The surface covered by the binder spans helices, strands and short loops of a RelE/ParE family toxin from a type II toxin-antitoxin system of Eubacteriales. The binder was an antibody Fv, with VH and VL each numbered sequentially. All structures and binding outcomes described here were computed rather than measured.

Target sequence: MAYSVIMLPAAEEDYREILRYLDRRFESPQAIRTLNQRLREALENLRETPRMYAFSTDEVLRQRGYHKFLIGNYVVLFQIDETNQVVEIYRIFHGSQNYAKYL

Starting Fv: VH: EVKLVESGGGLVQPGGSLRLACATSGFNFKFFVMSWVRQPPGKALEWLGFIRSERQGSTTEYSASVKGRFTISRDNSQSSLYLQMNTLRAEDSATYYCARYADWPFWNLAYWGQGTLVTVSA VL: DIVMTQSPSSLAVSAGEKVTMNCKSSQSLLDRAIQEYLLAWYQQKPGQSPKLLIYWGDDRASGVPDRFTGSGSGTDFALTISSVQAEDLAVYYCKQSLNGITFGGGTKLEIK

Folding the sequences together gives this model.
Amino acid sequence: MAYSVIMLPAAEEDYREILRYLDRRFESPQAIRTLNQRLREALENLRETPRMYAFSTDEVLRQRGYHKFLIGNYVVLFQIDETNQVVEIYRIFHGSQNYAKYL
Amino acid sequence: EVKLVESGGGLVQPGGSLRLACATSGFNFKFFVMSWVRQPPGKALEWLGFIRSERQGSTTEYSASVKGRFTISRDNSQSSLYLQMNTLRAEDSATYYCARYADWPFWNLAYWGQGTLVTVSA
Amino acid sequence: DIVMTQSPSSLAVSAGEKVTMNCKSSQSLLDRAIQEYLLAWYQQKPGQSPKLLIYWGDDRASGVPDRFTGSGSGTDFALTISSVQAEDLAVYYCKQSLNGITFGGGTKLEIK
């Protein structure tokens, strides 16, 4: 059975901030469209097989039940709600950030 | 399987009121933005408005054509969407669809009910 | 308000033929933040509810056959069916979602 994937408001804002940064820094529509495609593909994987992505390697986040996957240099943090068959995408950070502090 | 079933359509007089319901199943309703879309017989689709998810506060927005006359509401415990239509006019005669937005990218109406017919006639 | 204009209003073709129908918006549908065109195509077969075919101008929705192709940019968009089949008998609607939601008037496709 497929899961529903829900992008939480904070994750939506995180993603829009990332796209605004890429637009300002590089002025490259292709970079943005490539990231959109990578996210789309990852969301399809989440709908079918959400557990294919590992728990976060950060000990605090792992204990709180966060999984992660990458799109380019960005880390997407999510949780699986088995009861509701929903994957909730919580935040999207650059891979160099210390993102545990912002959760 | 995602299912949306509209009900409550029928014949009503101009100036009257009618309440439509949309029973949903096969997905966790409270997490999704929902819309009503209508289609007069033989004419184009017209978006009416949406209601945001529970987490987003279930806030609503409406098209100019129905703002002030129509109210969208939801009962998340019953997985049901509603459309309250007041001050009905002949031009409100249409098939009314409930629809669910895609989870991502947003603003695409990925799932539709079969519709319920509303006829406003003297 | 963004006006959506579809052409032709109807057309009839034989099975196996290629069909192109057009959608024009009164302003560009480019969302600068996401660099995608917020244009979608819907298929409505007789007696049925609409079905999403294409989003972001040229991305096929899940389960949509390869013969359906979206194209275009700016204000001018097209839906092409490379080899029309009998089950493609429908009205096709374009829809913008850049500012509110507006559907076009539709293009009715008939199969001879």
């Amino acid at each position: 059975m497929a899961y529903s994937v829900i992008m939480l408001p904070a994750a939506e804002e995180d993603y829009r901030e990332i796209l605004r940064y890429l637009d300002r820094r590089f002025e490259s529509p292709q970079a943005i469209r490539t990231l959109n495609q990578r996210l789309r593909e990852a969301l399809e994987n989440l709908r079918e097989t959400p557990r294919m992505y590992a728990f976060s390697t950060d000990e605090v986040l792992r204990q709180r039940g966060y999984h992660k996957f990458l799109i380019g240099n960005y880390v997407v943090l999510f949780q699986i709600d088995e009861t509701n068959q929903v994957v909730e995408i919580y935040r999207i950070f650059h891979g160099s950030q210390n993102y545990a502090k912002y959760l | 399987e995602v299912k949306l079933v509209e009900s409550g359509g029928g014949l009503v007089q101009p100036g009257g009121s009618l309440r439509l319901a949309c029973a949903t199943s096969g997905f966790n309703f409270k997490f999704f933005v929902m819309s009503w879309v209508r289609q007069p017989p033989g004419k184009a689709l017209e978006w009416l408005g949406f209601i945001r998810s529970e987490r987003q506060g279930s806030t609503t927005e409406y098209s100019a054509s129905v703002k002030g006359r129509f109210t969208i509401s939801r009962d998340n415990s019953q997985s049901s969407l509603y459309l309250q239509m007041n001050t009905l006019r002949a031009e409100d005669s249409a098939t009314y669809y409930c629809a669910r937005y895609a989870d991502w990218p947003f603003w695409n109406l990925a799932y539709w009910g079969q519709g319920t017919l509303v006829t406003v006639s003297a | 308000d963004i006006v959506m204009t579809q052409s032709p209003s109807s057309l009839a073709v034989s099975a196996g033929e290629k069909v192109t129908m057009n959608c024009k918006s009164s302003q560009s549908l480019l969302d600068r933040a996401i660099q995608e065109y917020l244009l979608a195509w819907y298929q409505q077969k007789p007696g049925q509810s609409p079905k999403l075919l294409i989003y972001w101008g040229d991305d096929r929705a899940s389960g949509v056959p390869d013969r359906f192709t979206g194209s275009g940019s700016g204000t001018d968009f097209a839906l092409t069916i490379s080899s029309v089949q009998a089950e493609d008998l429908a009205v096709y609607y374009c829809k913008q979602s850049l500012n509110g939601i507006t559907f076009g008037g539709g293009t009715k496709l008939e199969i001879k």

Binder residues are marked VH or VL, and those they touch belong to the target. Each step was compared with the parent, the best design up to that point. The starting Fv had no reliable pose, so none of its contacts could be assigned.

Step 1 swapped VL Glu36 to Trp in CDR-L1, exchanging an acid for a large aromatic ring. The predicted verdict was weaker binding. The pose remained uncertain, leaving no structural explanation, and the swap was dropped.

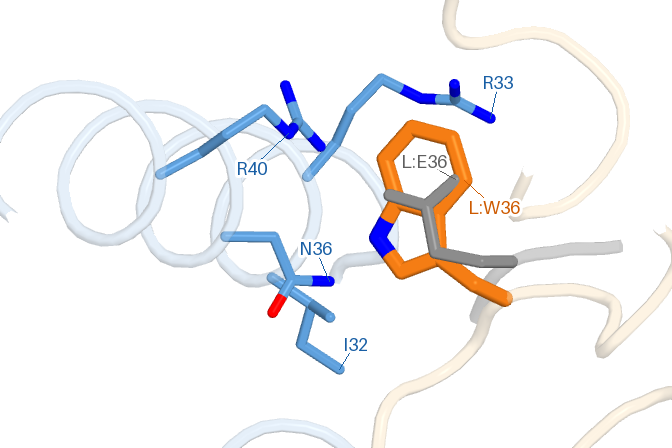
VL Glu36 to Trp with target Ile32, Arg33, Asn36 and Arg40, the old side chain in gray, the new in orange and the target in blue. In every panel, a dashed line is a polar contact in that particular model; the text goes by what most predictions agree on, which may be fewer bonds.

Step 2 combined VH Arg100 to Lys and VH Asp103 to Asn in CDR-H3 with VL Asp59 to Glu in CDR-L2. With these swaps, affinity was expected to fall. Chemically modest apart from the loss of one negative charge, they yielded no dependable pose and were discarded.

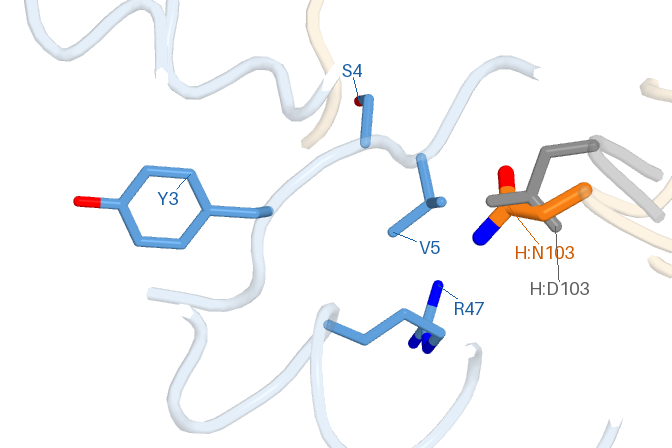
VH Asp103 to Asn with target Tyr3, Ser4, Val5 and Arg47.

Step 3 changed VH Asn28 to Phe in CDR-H1, VL Asp31 to Asn in CDR-L1 and VL Tyr55 to Ser in the framework. Against the parent, predicted binding was judged worse. Placement was still unresolved, and no single swap could be blamed.

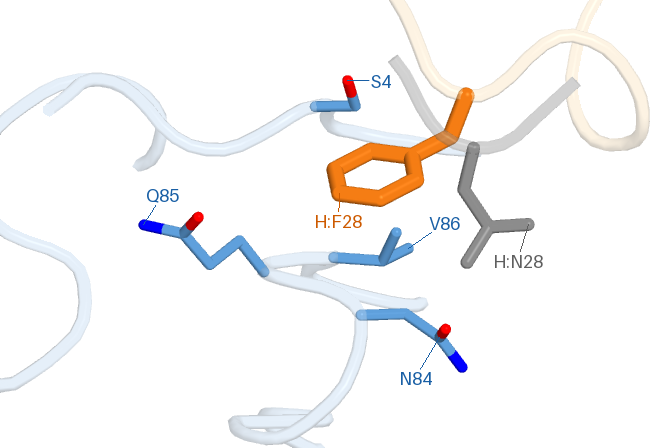
VH Asn28 to Phe with target Ser4, Asn84, Gln85 and Val86.

Step 4 swapped VH Gln56 to Tyr in CDR-H2. Modelled binding worsened. The added ring brought no credible pose, and the starting Fv remained the parent.

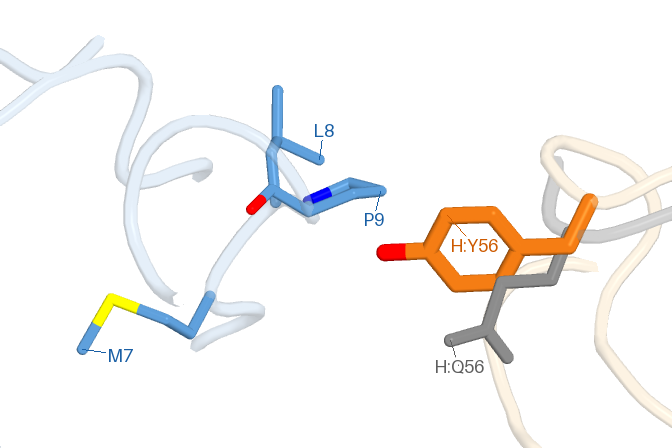
VH Gln56 to Tyr with target Met7, Leu8 and Pro9.

Step 5 changed VH Asn28 to Asp, VH Arg55 to Thr in CDR-H2 and VL Gln35 to Arg in CDR-L1. An Fv carrying them was predicted to lose affinity. This redistribution of charge again left no interface to interpret and was abandoned.

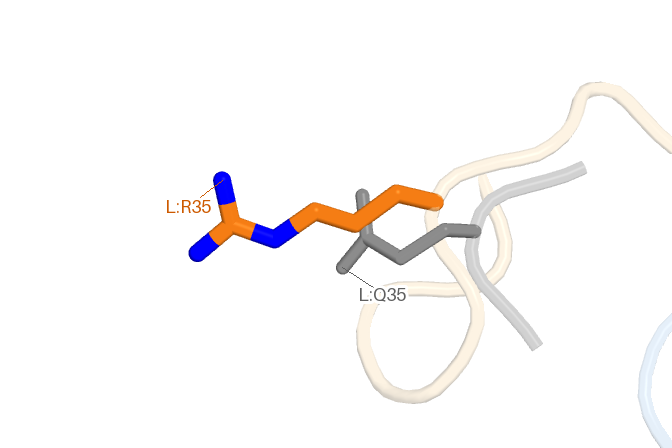
VL Gln35 to Arg, with the old binder laid onto the new pose and no target residue near enough to draw.

Step 6 combined VH Asp103 to Glu and VH Pro105 to Phe, both in CDR-H3, with VL Asp59 to Ile. Predicted binding was judged better, and this variant became the parent. A defined pose emerged, in which VH Glu103 lay against Ser4 and formed a salt bridge with Arg47, while VL Ile59 rested on Arg40. VH Phe105 had no persistent contact, although replacing proline may have freed the loop backbone. This step alone could not apportion the credit.

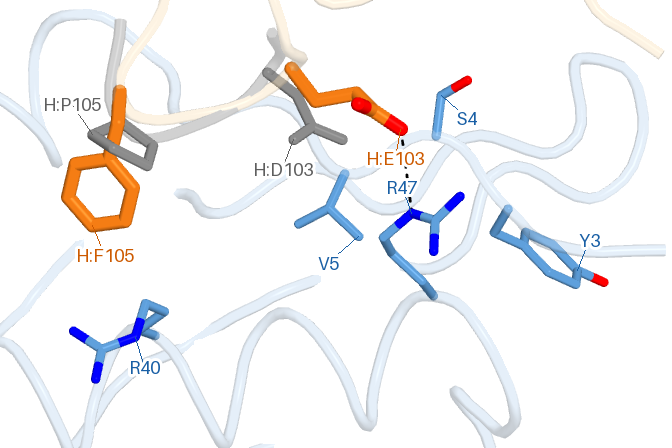
VH Asp103 to Glu and VH Pro105 to Phe with target Ser4, Val5, Arg40 and Arg47.

Step 7 returned VL Ile59, which rested on Arg40, to Asp. Modelled binding worsened sharply and the pose was lost, so isoleucine was kept. An acid might seem the natural partner for arginine, but this position probably benefited more from nonpolar packing against the arginine side chain.

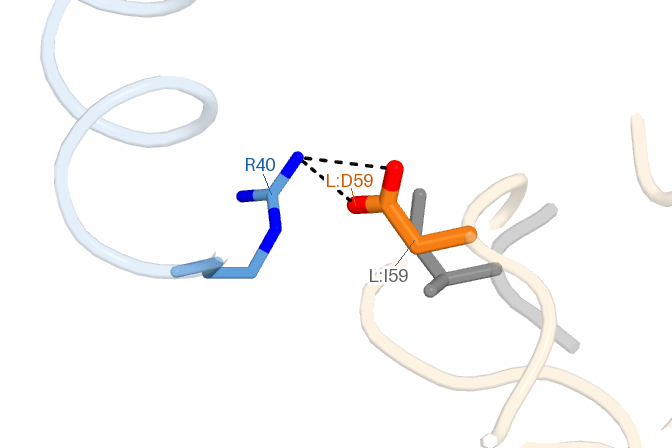
VL Ile59 to Asp with target Arg40.

Step 8 again swapped VH Gln56 to Tyr, at a position with no stable contact in the parent. Affinity was predicted to hold steady. The ring met Pro9, VH Asn28 hydrogen-bonded to the Asn84 backbone, VH Phe105 reached Glu12 and VL Glu36 reached Arg33, but VH Phe32 left Ile6. The added contacts brought no clear advantage, and the parent stood.

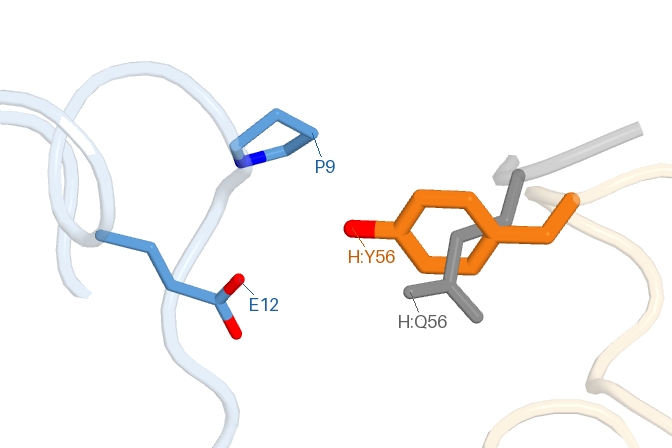
VH Gln56 to Tyr with target Pro9 and Glu12.

Step 9 swapped VH Trp104 to Tyr in CDR-H3, where the indole lay against Arg40 and Leu43. Predicted binding was judged equivalent, and the swap was not adopted. Tyrosine kept Leu43, gave up Arg40, touched Met7 and hydrogen-bonded to Glu44, while VH Phe105 also reached Met7. One set of contacts apparently substituted for another.

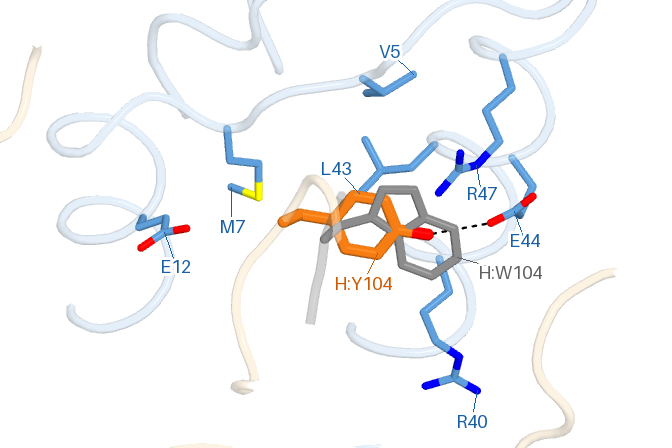
VH Trp104 to Tyr with target Met7, Arg40, Leu43 and Glu44.

Step 10 changed VH Phe32 to Tyr, VL Ile34 to Val and VL Gln35 to Leu. VH Phe32 had covered Ser4 and Ile6, VL Ile34 had touched Leu19 and made a backbone hydrogen bond to Asn36, and VL Gln35 had lain against Pro29 and Ile32. The predicted verdict was weaker binding, with no reliable pose, and the set was rejected. An added hydroxyl, a shortened side chain or a lost amide could each have disturbed the fit.

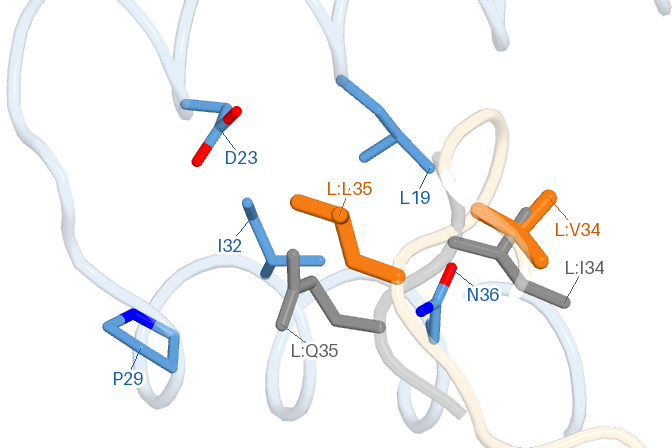
VL Gln35 to Leu and VL Ile34 to Val with target Leu19, Pro29, Ile32 and Asn36.

Step 11 swapped VH Asn28 to Ala, removing an amide that touched and hydrogen-bonded to Asn84. Affinity was predicted to rise, and the variant became the parent. Alanine only grazed Asn84 and Val86, so the contacts did not explain the gain, though the hydrogen bond appeared dispensable.

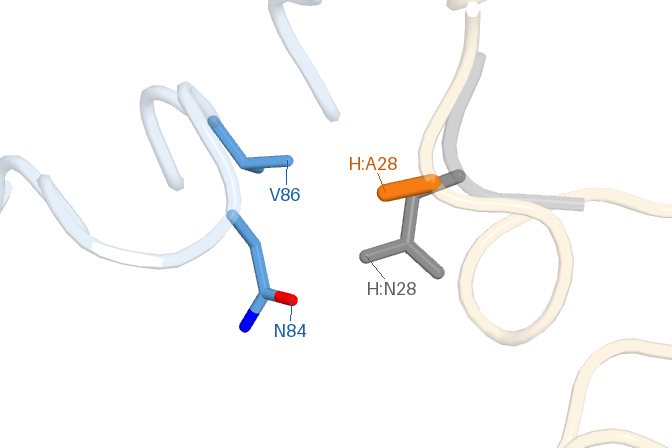
VH Asn28 to Ala with target Asn84 and Val86.

Step 12 swapped VH Phe106 to Leu in CDR-H3, where the ring touched Glu12. Modelled binding was judged about equal, leaving the parent unchanged. Leucine made no lasting contact, suggesting that the ring's contact with Glu12 had contributed little.

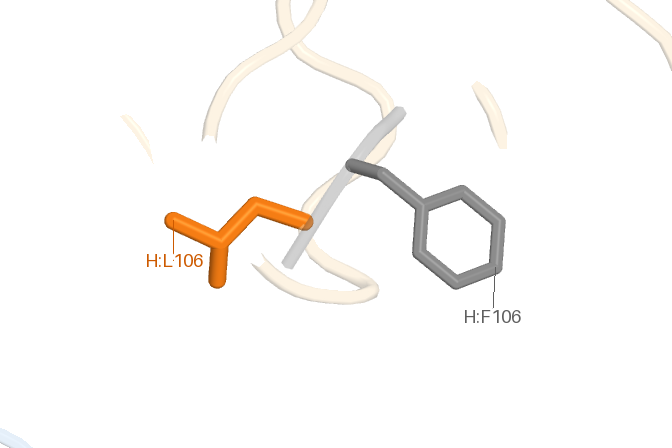
VH Phe106 to Leu, with the old binder laid onto the new pose and no target residue near enough to draw.

Step 13 swapped VL Asp31 to Glu, lengthening an acid that formed a salt bridge with Arg16. Predicted binding was steady, and aspartate was retained. The bridge survived, so either length seemed adequate. Elsewhere VL Glu36 met Arg33, while VH Glu103 left Ile6 and VH Trp104 left Arg40.

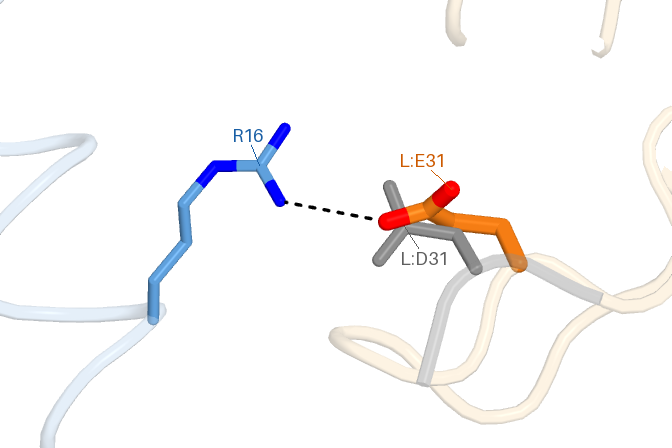
VL Asp31 to Glu with target Arg16.

Step 14 swapped VL Ala33 to Val in CDR-L1, where the methyl group touched Arg20. With valine, affinity was expected to rise, and the swap was carried forward. The branched side chain reached both Arg16 and Arg20, probably covering more of their aliphatic stems. VL Glu36 moved its salt bridge from Arg33 to Arg40, VL Asp58 lost its bridge to Arg33, VL Gln35 met Pro29 and VH Ala28 met Asn84.

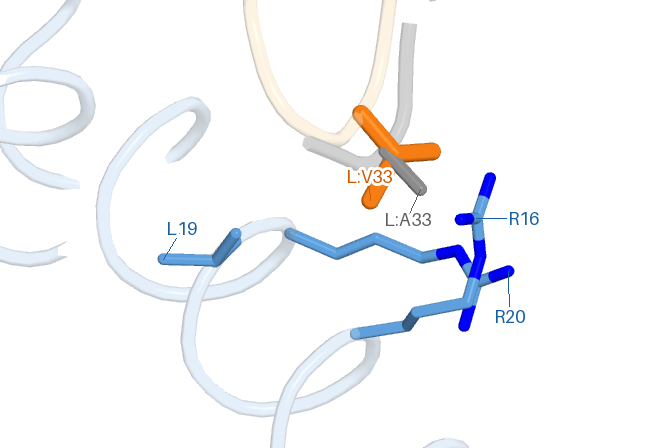
VL Ala33 to Val with target Arg16, Leu19 and Arg20.

Step 15 changed VH Glu103 to Lys, VH Phe105 to Asn and VL Glu36 to Val. VH Glu103 had lain along Ser4, Val5 and Ile6 and paired with Arg47, and VH Phe105 had contacted Tyr15 and Leu39. VL Glu36 had touched Arg33, hydrogen-bonded to Asn36 and paired with Arg40. Predicted binding was judged far worse, the pose became unreliable, and the parent stood. Likely causes, inseparable here, were a positive charge facing Arg47 and the loss of both salt bridges and of hydrophobic packing.

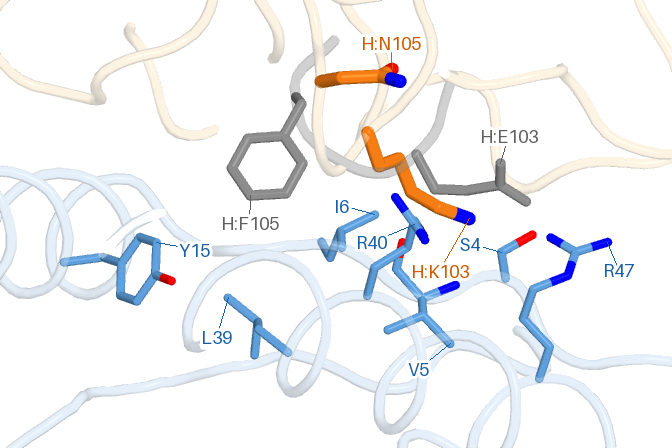
VH Glu103 to Lys and VH Phe105 to Asn with target Val5, Tyr15, Leu39 and Arg47.

Step 16 combined VH Phe31 to Tyr in CDR-H1, VH Gln56 to Tyr and VL Ile34 to Phe. The old residues had touched, respectively, Asn84, Val86 and Glu88; Pro9; and Leu19, with a backbone hydrogen bond to Asn36. Modelled binding improved, giving a new parent. VH Tyr31 lay on Ile6 and Val86, VH Tyr56 added a hydrogen bond to Glu12, and VL Phe34 extended its contacts to Tyr15 and Arg16. VL Val33 gained Leu19, while the VL Asp31 bridge to Arg16 and the contacts of VH Ala28 with Asn84 and VH Glu103 with Ser4 lapsed. Broader aromatic coverage may have helped, but no swap could be credited individually.

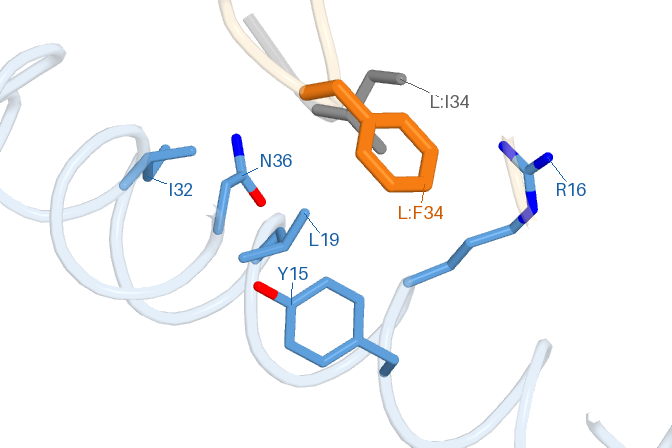
VL Ile34 to Phe with target Tyr15, Arg16, Leu19 and Asn36.

Step 17 changed VH Arg55 to Phe, VL Phe34 to Ser and VL Glu36 to Arg. VH Arg55 had touched Leu8 and paired with Glu88, VL Phe34 had covered Tyr15, Arg16 and Leu19, and VL Glu36 had engaged Arg33 and Asn36. Affinity was predicted to fall steeply, and the set was discarded. VH Phe55 touched Leu8 and Pro9 without the salt bridge, VL Ser34 kept only the backbone bond to Asn36, and VL Arg36 merely brushed Arg33, Asn36 and Gln37. VH Trp104 and VL Ile59 both left Arg40. Lost packing and poorer charge matching probably outweighed new hydrogen bonds from VH Tyr31 to Asp81 and Glu88.

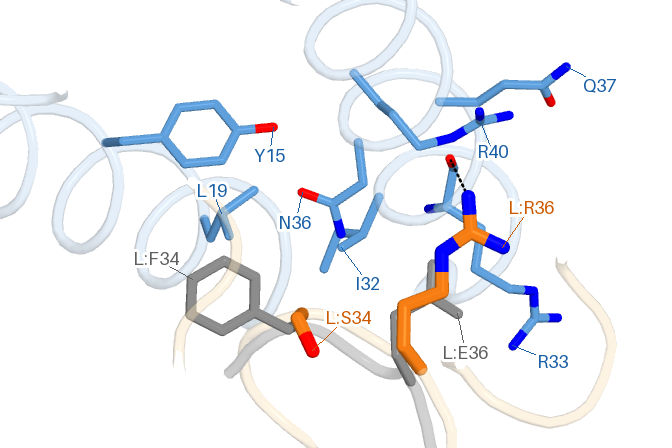
VL Phe34 to Ser and VL Glu36 to Arg with target Tyr15, Leu19, Arg33, Asn36 and Arg40.

Step 18 changed VH Glu103 to Asp, VH Trp104 to Ser and VH Phe105 to Met. The acid had touched Val5 and paired with Arg47, the indole had covered Arg40 and Leu43, and the phenyl ring had contacted Met7, Glu12, Tyr15 and Leu39. Predicted binding was judged equivalent, and the parent was kept. VH Asp103 preserved the salt bridge, touched Ser4 and hydrogen-bonded to the Val5 backbone, while VH Met105 kept Met7, Glu12 and Tyr15. VH Ser104 made only glancing contact. VH Tyr31 gained Glu88 and VL Val33 regained Arg20. The retained charge and hydrophobicity may have sufficed, or the new contacts may have offset the missing indole.

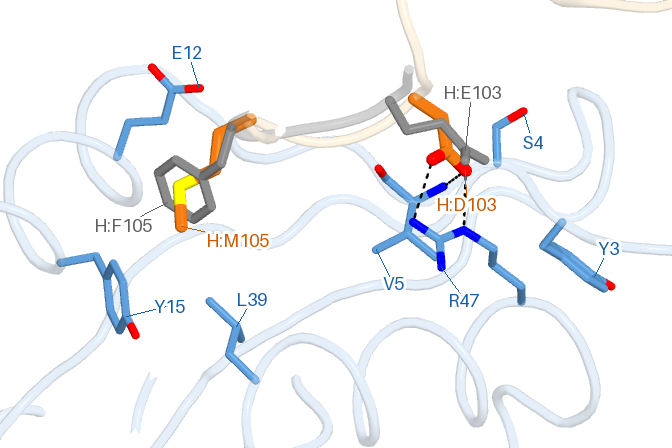
VH Glu103 to Asp and VH Phe105 to Met with target Ser4, Val5, Glu12, Tyr15 and Arg47.

The best design overall came from step 16, with a confidently modelled interface and far better predicted binding than the start. It carried VH Ala28, Tyr31, Tyr56, Glu103 and Phe105, and VL Val33, Phe34 and Ile59.

Final Fv: VH: EVKLVESGGGLVQPGGSLRLACATSGFAFKYFVMSWVRQPPGKALEWLGFIRSERYGSTTEYSASVKGRFTISRDNSQSSLYLQMNTLRAEDSATYYCARYAEWFFWNLAYWGQGTLVTVSA VL: DIVMTQSPSSLAVSAGEKVTMNCKSSQSLLDRVFQEYLLAWYQQKPGQSPKLLIYWGDIRASGVPDRFTGSGSGTDFALTISSVQAEDLAVYYCKQSLNGITFGGGTKLEIK

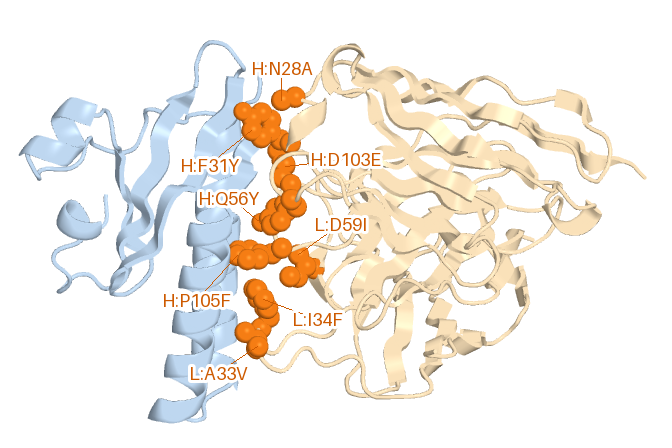
The whole final complex, with the target pale blue, the binder pale orange and side chains that differ from the start as orange spheres.

The predictions favored nonpolar packing on this target, including on its arginines. The clearest single-swap support was for isoleucine over aspartate at VL 59, against Arg40, valine at VL 33, beside Arg16, and alanine at VH 28. On evidence from combined swaps, they also favored an aromatic ring at VL 34 over Tyr15 and Leu19, a large hydrophobic residue at VH 105 near Met7 and Tyr15, and an acid at VH 103 facing Arg47. VH Tyr31 and Phe32 covered Ile6, VH Arg55 paired with Glu88, VH Tyr56 met Pro9 and Glu12, VL Gln35 and Glu36 engaged Arg33, and VL Tyr55 joined the packing on Arg40. VH 104 and 106 tolerated the replacements tried. The predictions disfavored aspartate at VL 59 and combinations that placed a positive charge at VH 103 or VL 36 while stripping the ring from VH 105 or VL 34.